# Reading a nanobody's interface with HypA

The target is the bacterial hydrogenase maturation factor HypA: MICKPSVKAMHEVSIAHSIIQTVLDEKKKNNWAGIRAIGLKIGALSGILPDALAFGFDALKKDTPLESCHLEIEETPVVARCRACAHRFEVEELTFTCPRCASTSLDVEQGQEMLIAYMEVDEIKDTTHDP

The starting binder is a nanobody: QVQLQESGGGLVQAGDSLRLSCAASGRSIRIMAMGWFRQAPGKEREFVAASAVGTYYADSVKGRFTISRNNAKNTVYLQMNSLKPEDTAVYYCVAEGLSYDPDTGLLELSEYWGQGTQVTVSS

Structure prediction before any mutation:
């Protein structure tokens, strides 16, 4: 993974742009009348700053069909499973050590992902009438 | 997956202009962040320019370089004017794209790099 120090602000704005286009593509595919909200889950280890993402989204949604849409962001905790003893735990304070057996051989099972958990949509009202 | 192929590098003299091209295949670049990085001998790779929502430039190239794209040709360009010997480097095209799986909701950020094209500016 390439660290992006010189393009950090571009990173979240670029992600916000991609989310807007993705959601608009989904709106078109499903023939929705509108989208009121987008629920995101963002892992604590994803490298994505929720506040920066929300700021980028708010700036980019203007003059799009999503102008009245808002993000609902949940940051998800890091969850690991110890390979030595199979204990599952939330990783706290950058401590990647199993609290049961002190092993550092861990599988990270949650906290690296980003996902659209839900969209709150307005469906197109049926305007077709047959007498 | 995205494949990137740079072209247009070469040997030029200080003050000359050069245009690099980056042809993408596999996915449309329409919603991708596209950029250029460069690496001079003995130096770390550094950011040059990016095209996403807007355009962004390193301070050392502002006013001289222009990034542009043609979504219909799936191609990104770097117009380099007033070239200096310190612009000598291998120039890499980079694409950053988000993929969405509607069944799971998963968003995956992926990063793709070209092989690079040499630009040499002699004094």

The site combines a HypA helix, running roughly from M10 to E26, with a strand at E113 to I116. The nanobody's CDR1 and CDR2 loops meet the helix, while CDR3 reaches both helix and strand. Residues are numbered sequentially along each chain, without an antibody scheme.

All structures and binding outcomes here are computed predictions rather than measurements. Each step mutates the best design so far, called the template, and is compared with it.

## The helix face and the strand edge

The first step is R30N/L107Q. Binder R30 forms a salt bridge with target D25 and a hydrogen bond to Q21. Binder L107 rests against target I19, M114, L115 and I116, with a backbone hydrogen bond to M114. The predicted loss is large, and the model finds no reliable pose. Removing the charge or putting a polar amide in a greasy patch could each be responsible.

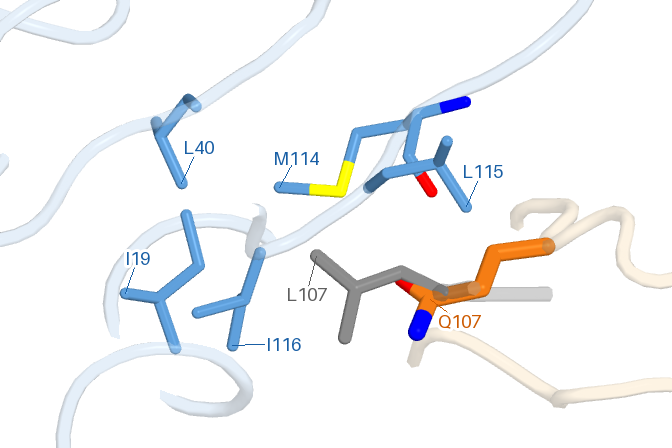
L107Q beside target I19 and M114 to I116, with the old side chain gray, the new one orange and target residues blue. The close-ups each come from a single predicted structure, whose polar contacts are dashed; the text counts only contacts that most of the models share.

Next comes A33M/Y100H. Binder A33 grazes target M10 and S14, and Y100 lies against target T22, E26 and I116. This design comes out behind in the prediction. Methionine makes fuller contact with M10 and S14, but histidine no longer reaches E26, so the smaller ring may be the cost.

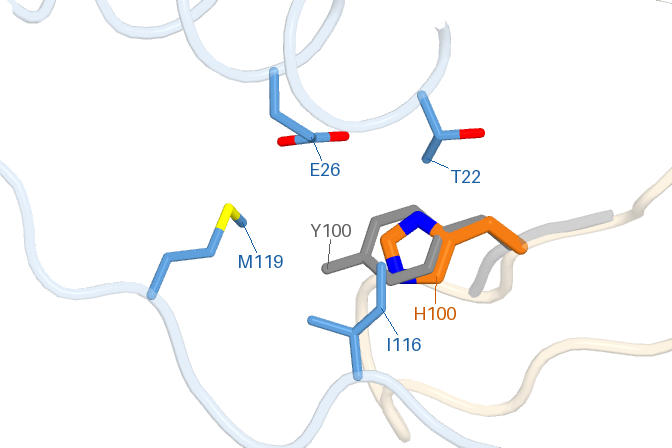
Y100H near target T22, E26, I116 and M119.

A33S/G105S changes the same alanine along with G105, whose backbone hydrogen-bonds to that of target I116. By the model, it is much less likely to bind, and no convincing complex forms. Glycine can adopt backbone angles that other residues resist, which may matter at the strand edge, though the two serines cannot be judged separately.

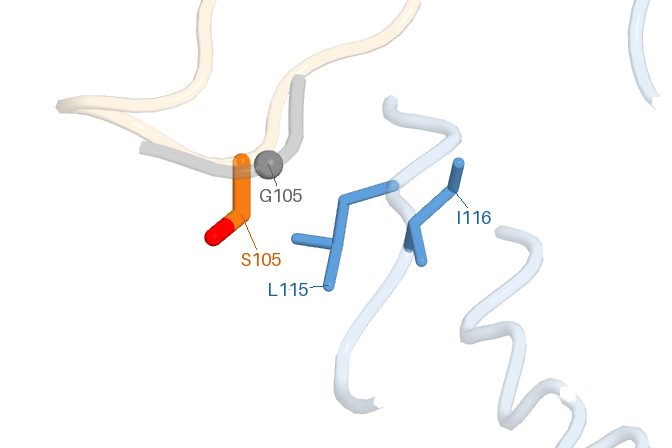
G105S next to target L115 and I116.

In Y56F/L98V, binder Y56 starts without a stable contact and L98 leans on target S18. The pair is a predicted gain and becomes the template. F56 settles against target V13 and L60, while V98 adds contact with I15 and a backbone hydrogen bond to S18. The backbones of binder R30 and M32 now bond to target H17. Dropping the hydroxyl plausibly suits a nonpolar patch, and the shorter valine may let the loops sit closer.

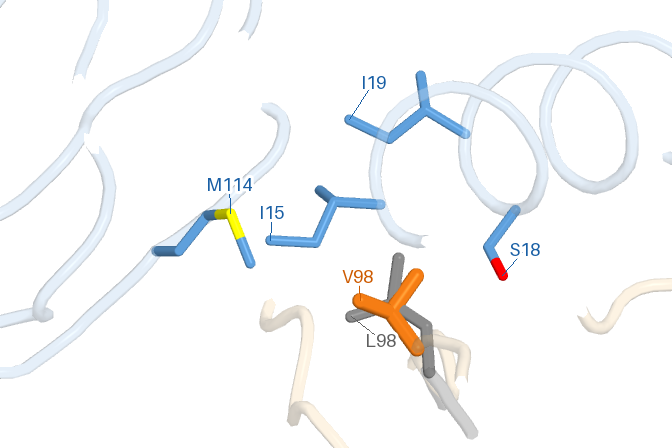
L98V among target I15, S18, I19 and M114.

G97A/G105L replaces two CDR3 glycines, one brushing target S14 and S18, the other bonded to I116. This is expected to hurt badly. No dependable pose emerges, perhaps because one or both positions need glycine's compactness or flexibility.

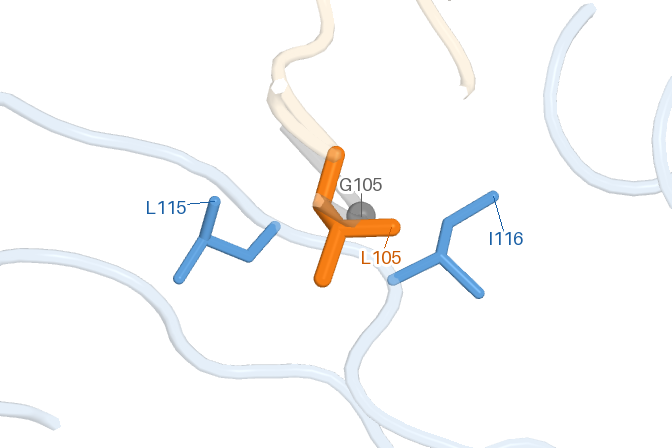
G105L alongside target L115 and I116.

## Around M10, S14 and S18

M34Q/G97R alters binder M34, which only skims target M10, and again G97, beside target S14 and S18. The variant falls far behind in the prediction. Q34 stays marginal, R97 finds no lasting partner, and binder R30 and I31 lose their backbone bonds to the helix. Arginine may crowd the loops, or glutamine may disturb the nanobody's core, where this methionine usually sits.

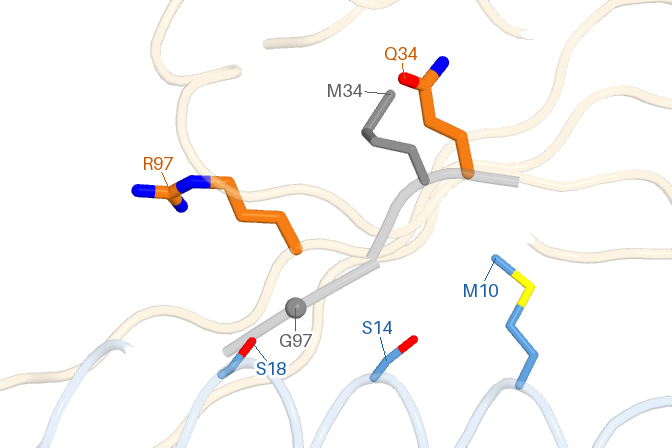
M34Q/G97R with target M10, S14 and S18.

Before M32Y/A33V, binder M32 bonds through its backbone to target H17, and A33 sits against S14. The predicted outcome is essentially unchanged, so the template stays. Y32 keeps the bond, which needs no particular side chain. V33 reaches H17, but binder V53 lets go of that histidine and F56 loses target V13, so the changes may cancel.

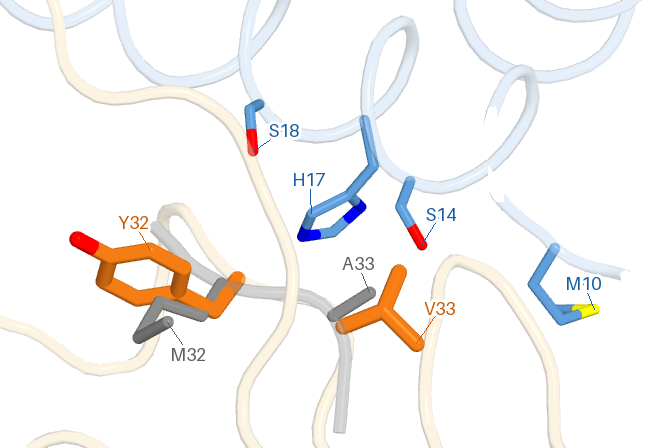
M32Y/A33V near target M10, S14, H17 and S18.

A33T/V98T puts threonine in place of the alanine on target S14 and the valine on target I15 and S18. The model rates it less likely to bind. T33 retains S14, but T98 gives up I15 and the backbone bond to S18, and several nearby hydrogen bonds disappear. Threonine has valine's shape, so its polarity beside I15 is a plausible culprit, although both mutations may contribute.

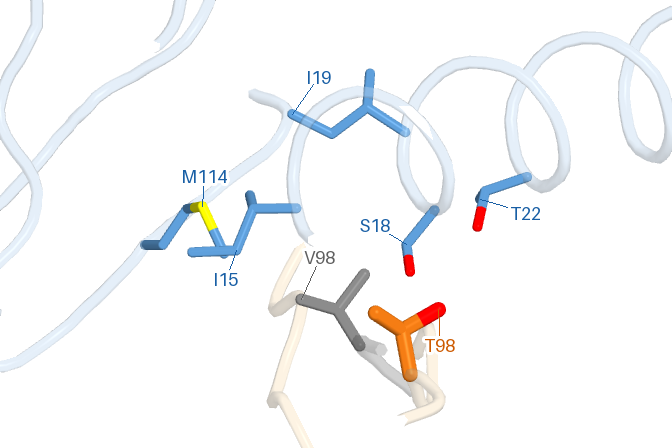
V98T facing target I15, S18, I19, T22 and M114.

## CDR3 along the strand

L106A shortens a binder leucine that lies across target E113 and L115. The result is a predicted loss. Alanine makes only glancing contact with M114 and L115, and binder F56 slips off target L60. The leucine's bulk probably helps seat the loop on the strand.

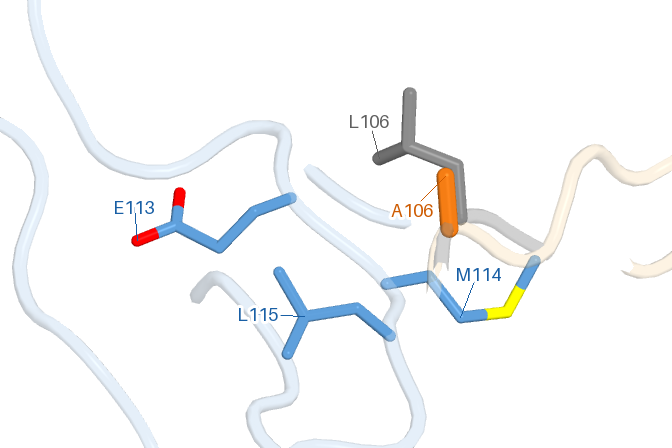
L106A opposite target E113, M114 and L115.

L107F changes the leucine nestled among target I19 and M114 to I116. This mutation alone makes binding far less likely, by the model, and leaves no trustworthy pose. Phenylalanine is also hydrophobic, so the spot seems to select for shape as well.

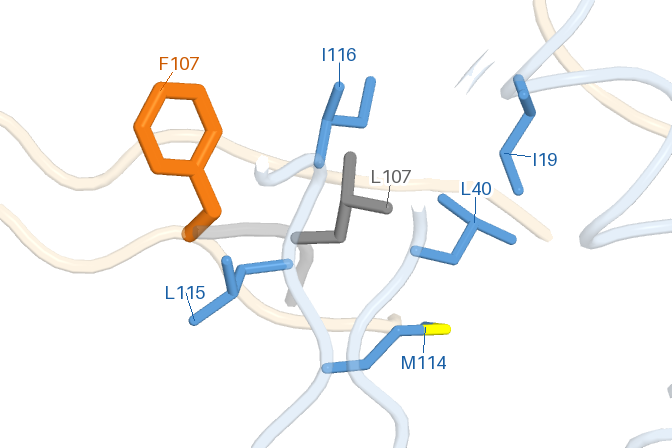
L107F, laid onto the template's pose, amid target I19, L40 and M114 to I116.

G105E tests by itself the glycine that pairs with the backbone of target I116. The predicted loss is severe, with no well-defined complex. Charge could contribute, but since the serine and leucine variants also lost their pose, a need for glycine's size or backbone freedom is the simpler inference.

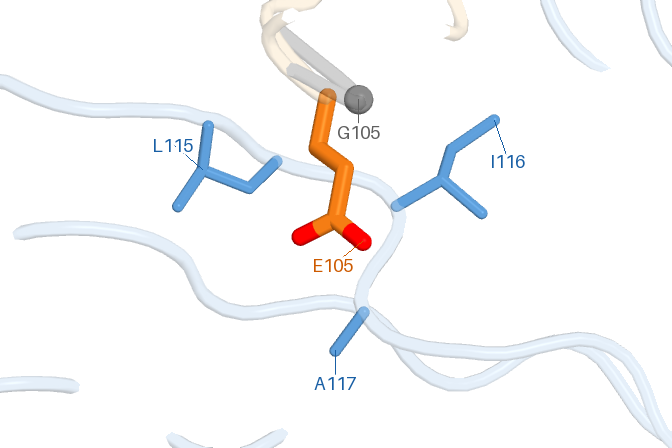
G105E beside target L115, I116 and A117.

G105Y/L107V changes both residues that hydrogen-bond to the strand's backbone, at target I116 and M114. It finishes far behind in the prediction, and the model cannot place it with confidence. The missing glycine may be enough to explain that, so valine's own effect stays unknown.

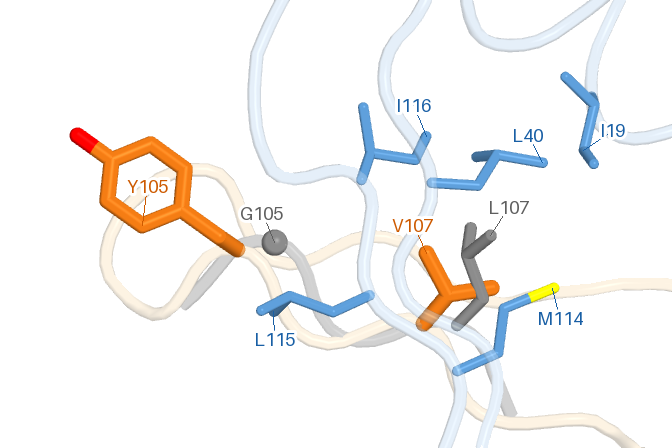
G105Y/L107V against target I19, L40 and M114 to I116.

## CDR1 and CDR2 on the helix

R30Y/G54S replaces the arginine that pairs with target D25 and bonds through its backbone to H17, plus a glycine at the fringe of target L60. The design comes out ahead in the prediction and is the new template. Y30 keeps the H17 bond, lies against Q21 and D25, and hydrogen-bonds to D25, while S54 remains peripheral. A ring that offers both surface and a hydroxyl may more than replace the salt bridge, though serine's share is unknown.

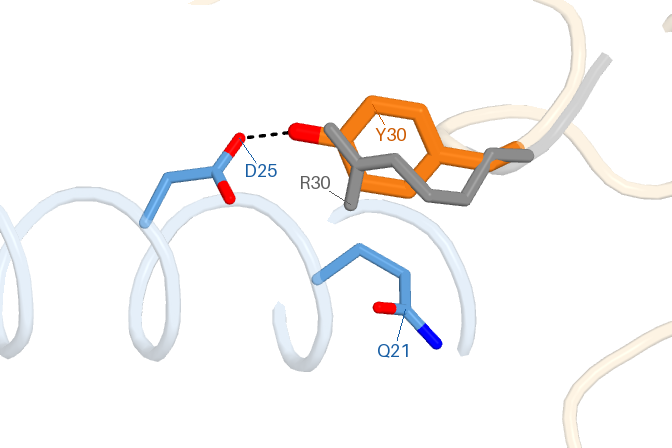
R30Y next to target Q21 and D25.

A33G removes the binder methyl group resting on target S14. This is expected to help, and it is carried forward. Glycine itself makes only faint contacts, but binder F37 gains target M10, V53 gains T64 and E96 gains I15, while a few other contacts lapse. The benefit is probably an indirect reseating on the helix. Simple crowding is an incomplete explanation, since valine was tolerated here alongside M32Y.

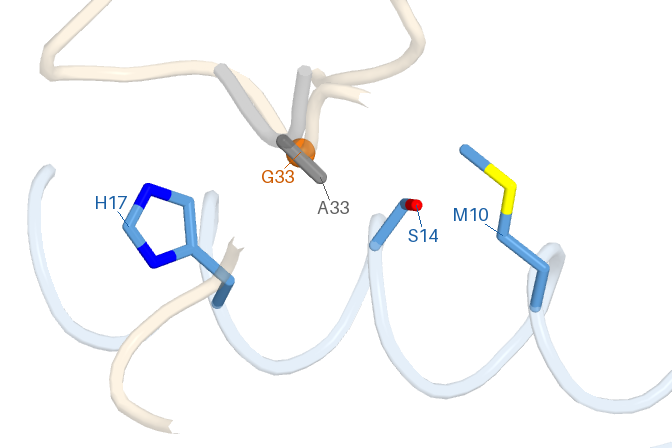
A33G close to target M10, S14 and H17.

Y30I/L106F swaps the tyrosine bonded to target D25 and H17, and the leucine touching target E113. A large predicted loss follows. I30 keeps only the backbone bond to H17, while F106 contacts E113 and L115. Losing the partner for D25 is a likely cause, but the phenylalanine may also fit poorly.

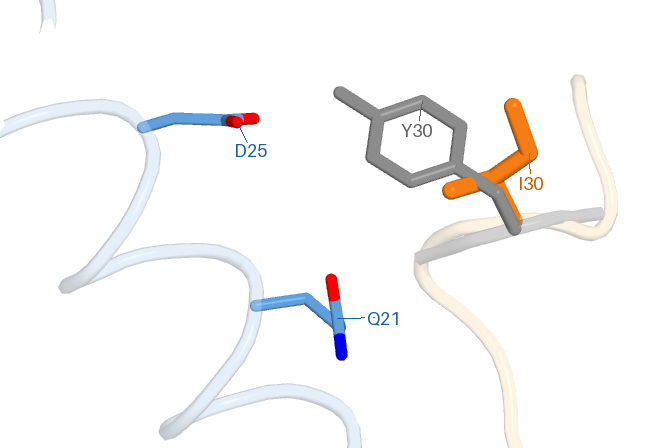
Y30I by target Q21 and D25.

I31V/S54I changes binder I31, whose backbone bonds to target S18, and S54, at the edge of target L60. The model makes this variant much less likely to bind. V31 keeps its bond and touches Q21, and I54 presses on L60. However, binder Y30 trades target D25 for Q21, and V53 loses T64. Those shifts may matter, but the contacts do not fully explain so large a drop.

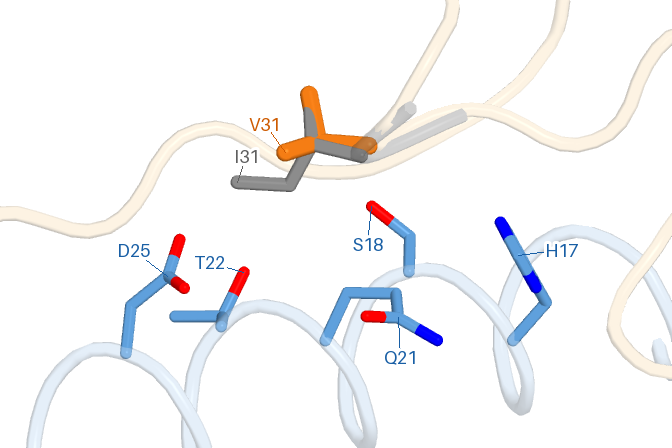
I31V near target H17, S18, Q21, T22 and D25.

## What HypA asks of a binder

The best design carries R30Y/A33G/G54S/Y56F/L98V. It comes out far ahead of the start in the prediction, with a confidently modelled interface.

Its sequence is: QVQLQESGGGLVQAGDSLRLSCAASGRSIYIMGMGWFRQAPGKEREFVAASAVSTFYADSVKGRFTISRNNAKNTVYLQMNSLKPEDTAVYYCVAEGVSYDPDTGLLELSEYWGQGTQVTVSS

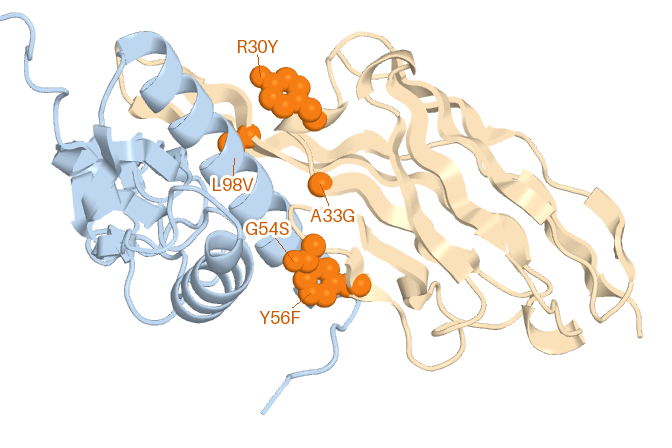
The final complex, with HypA pale blue, the nanobody pale orange and side chains that differ from the start as orange spheres.

At the strand, the predictions favor glycine at binder position 105 and leucine at 107, making backbone bonds to target I116 and M114. They also prefer leucine to alanine at 106.

Along the helix, they favor glycine at binder 33 and, with the caveat that these were changed only in pairs, several other choices. Tyrosine at 30 supplies a hydrogen bond to target D25, phenylalanine at 56 covers target V13 and L60, valine at 98 meets target I15 and S18, and tyrosine at 100 spans target T22, E26 and I116. The binder's backbone at 30 to 32 holds target H17 and S18.

The changes to avoid, by the model, are any side chain at binder 105, phenylalanine at 107, and probably larger residues at 97 or polar ones at 98 and 107. Extra contact at a mutated position is a poor guide if neighboring residues lose their hold.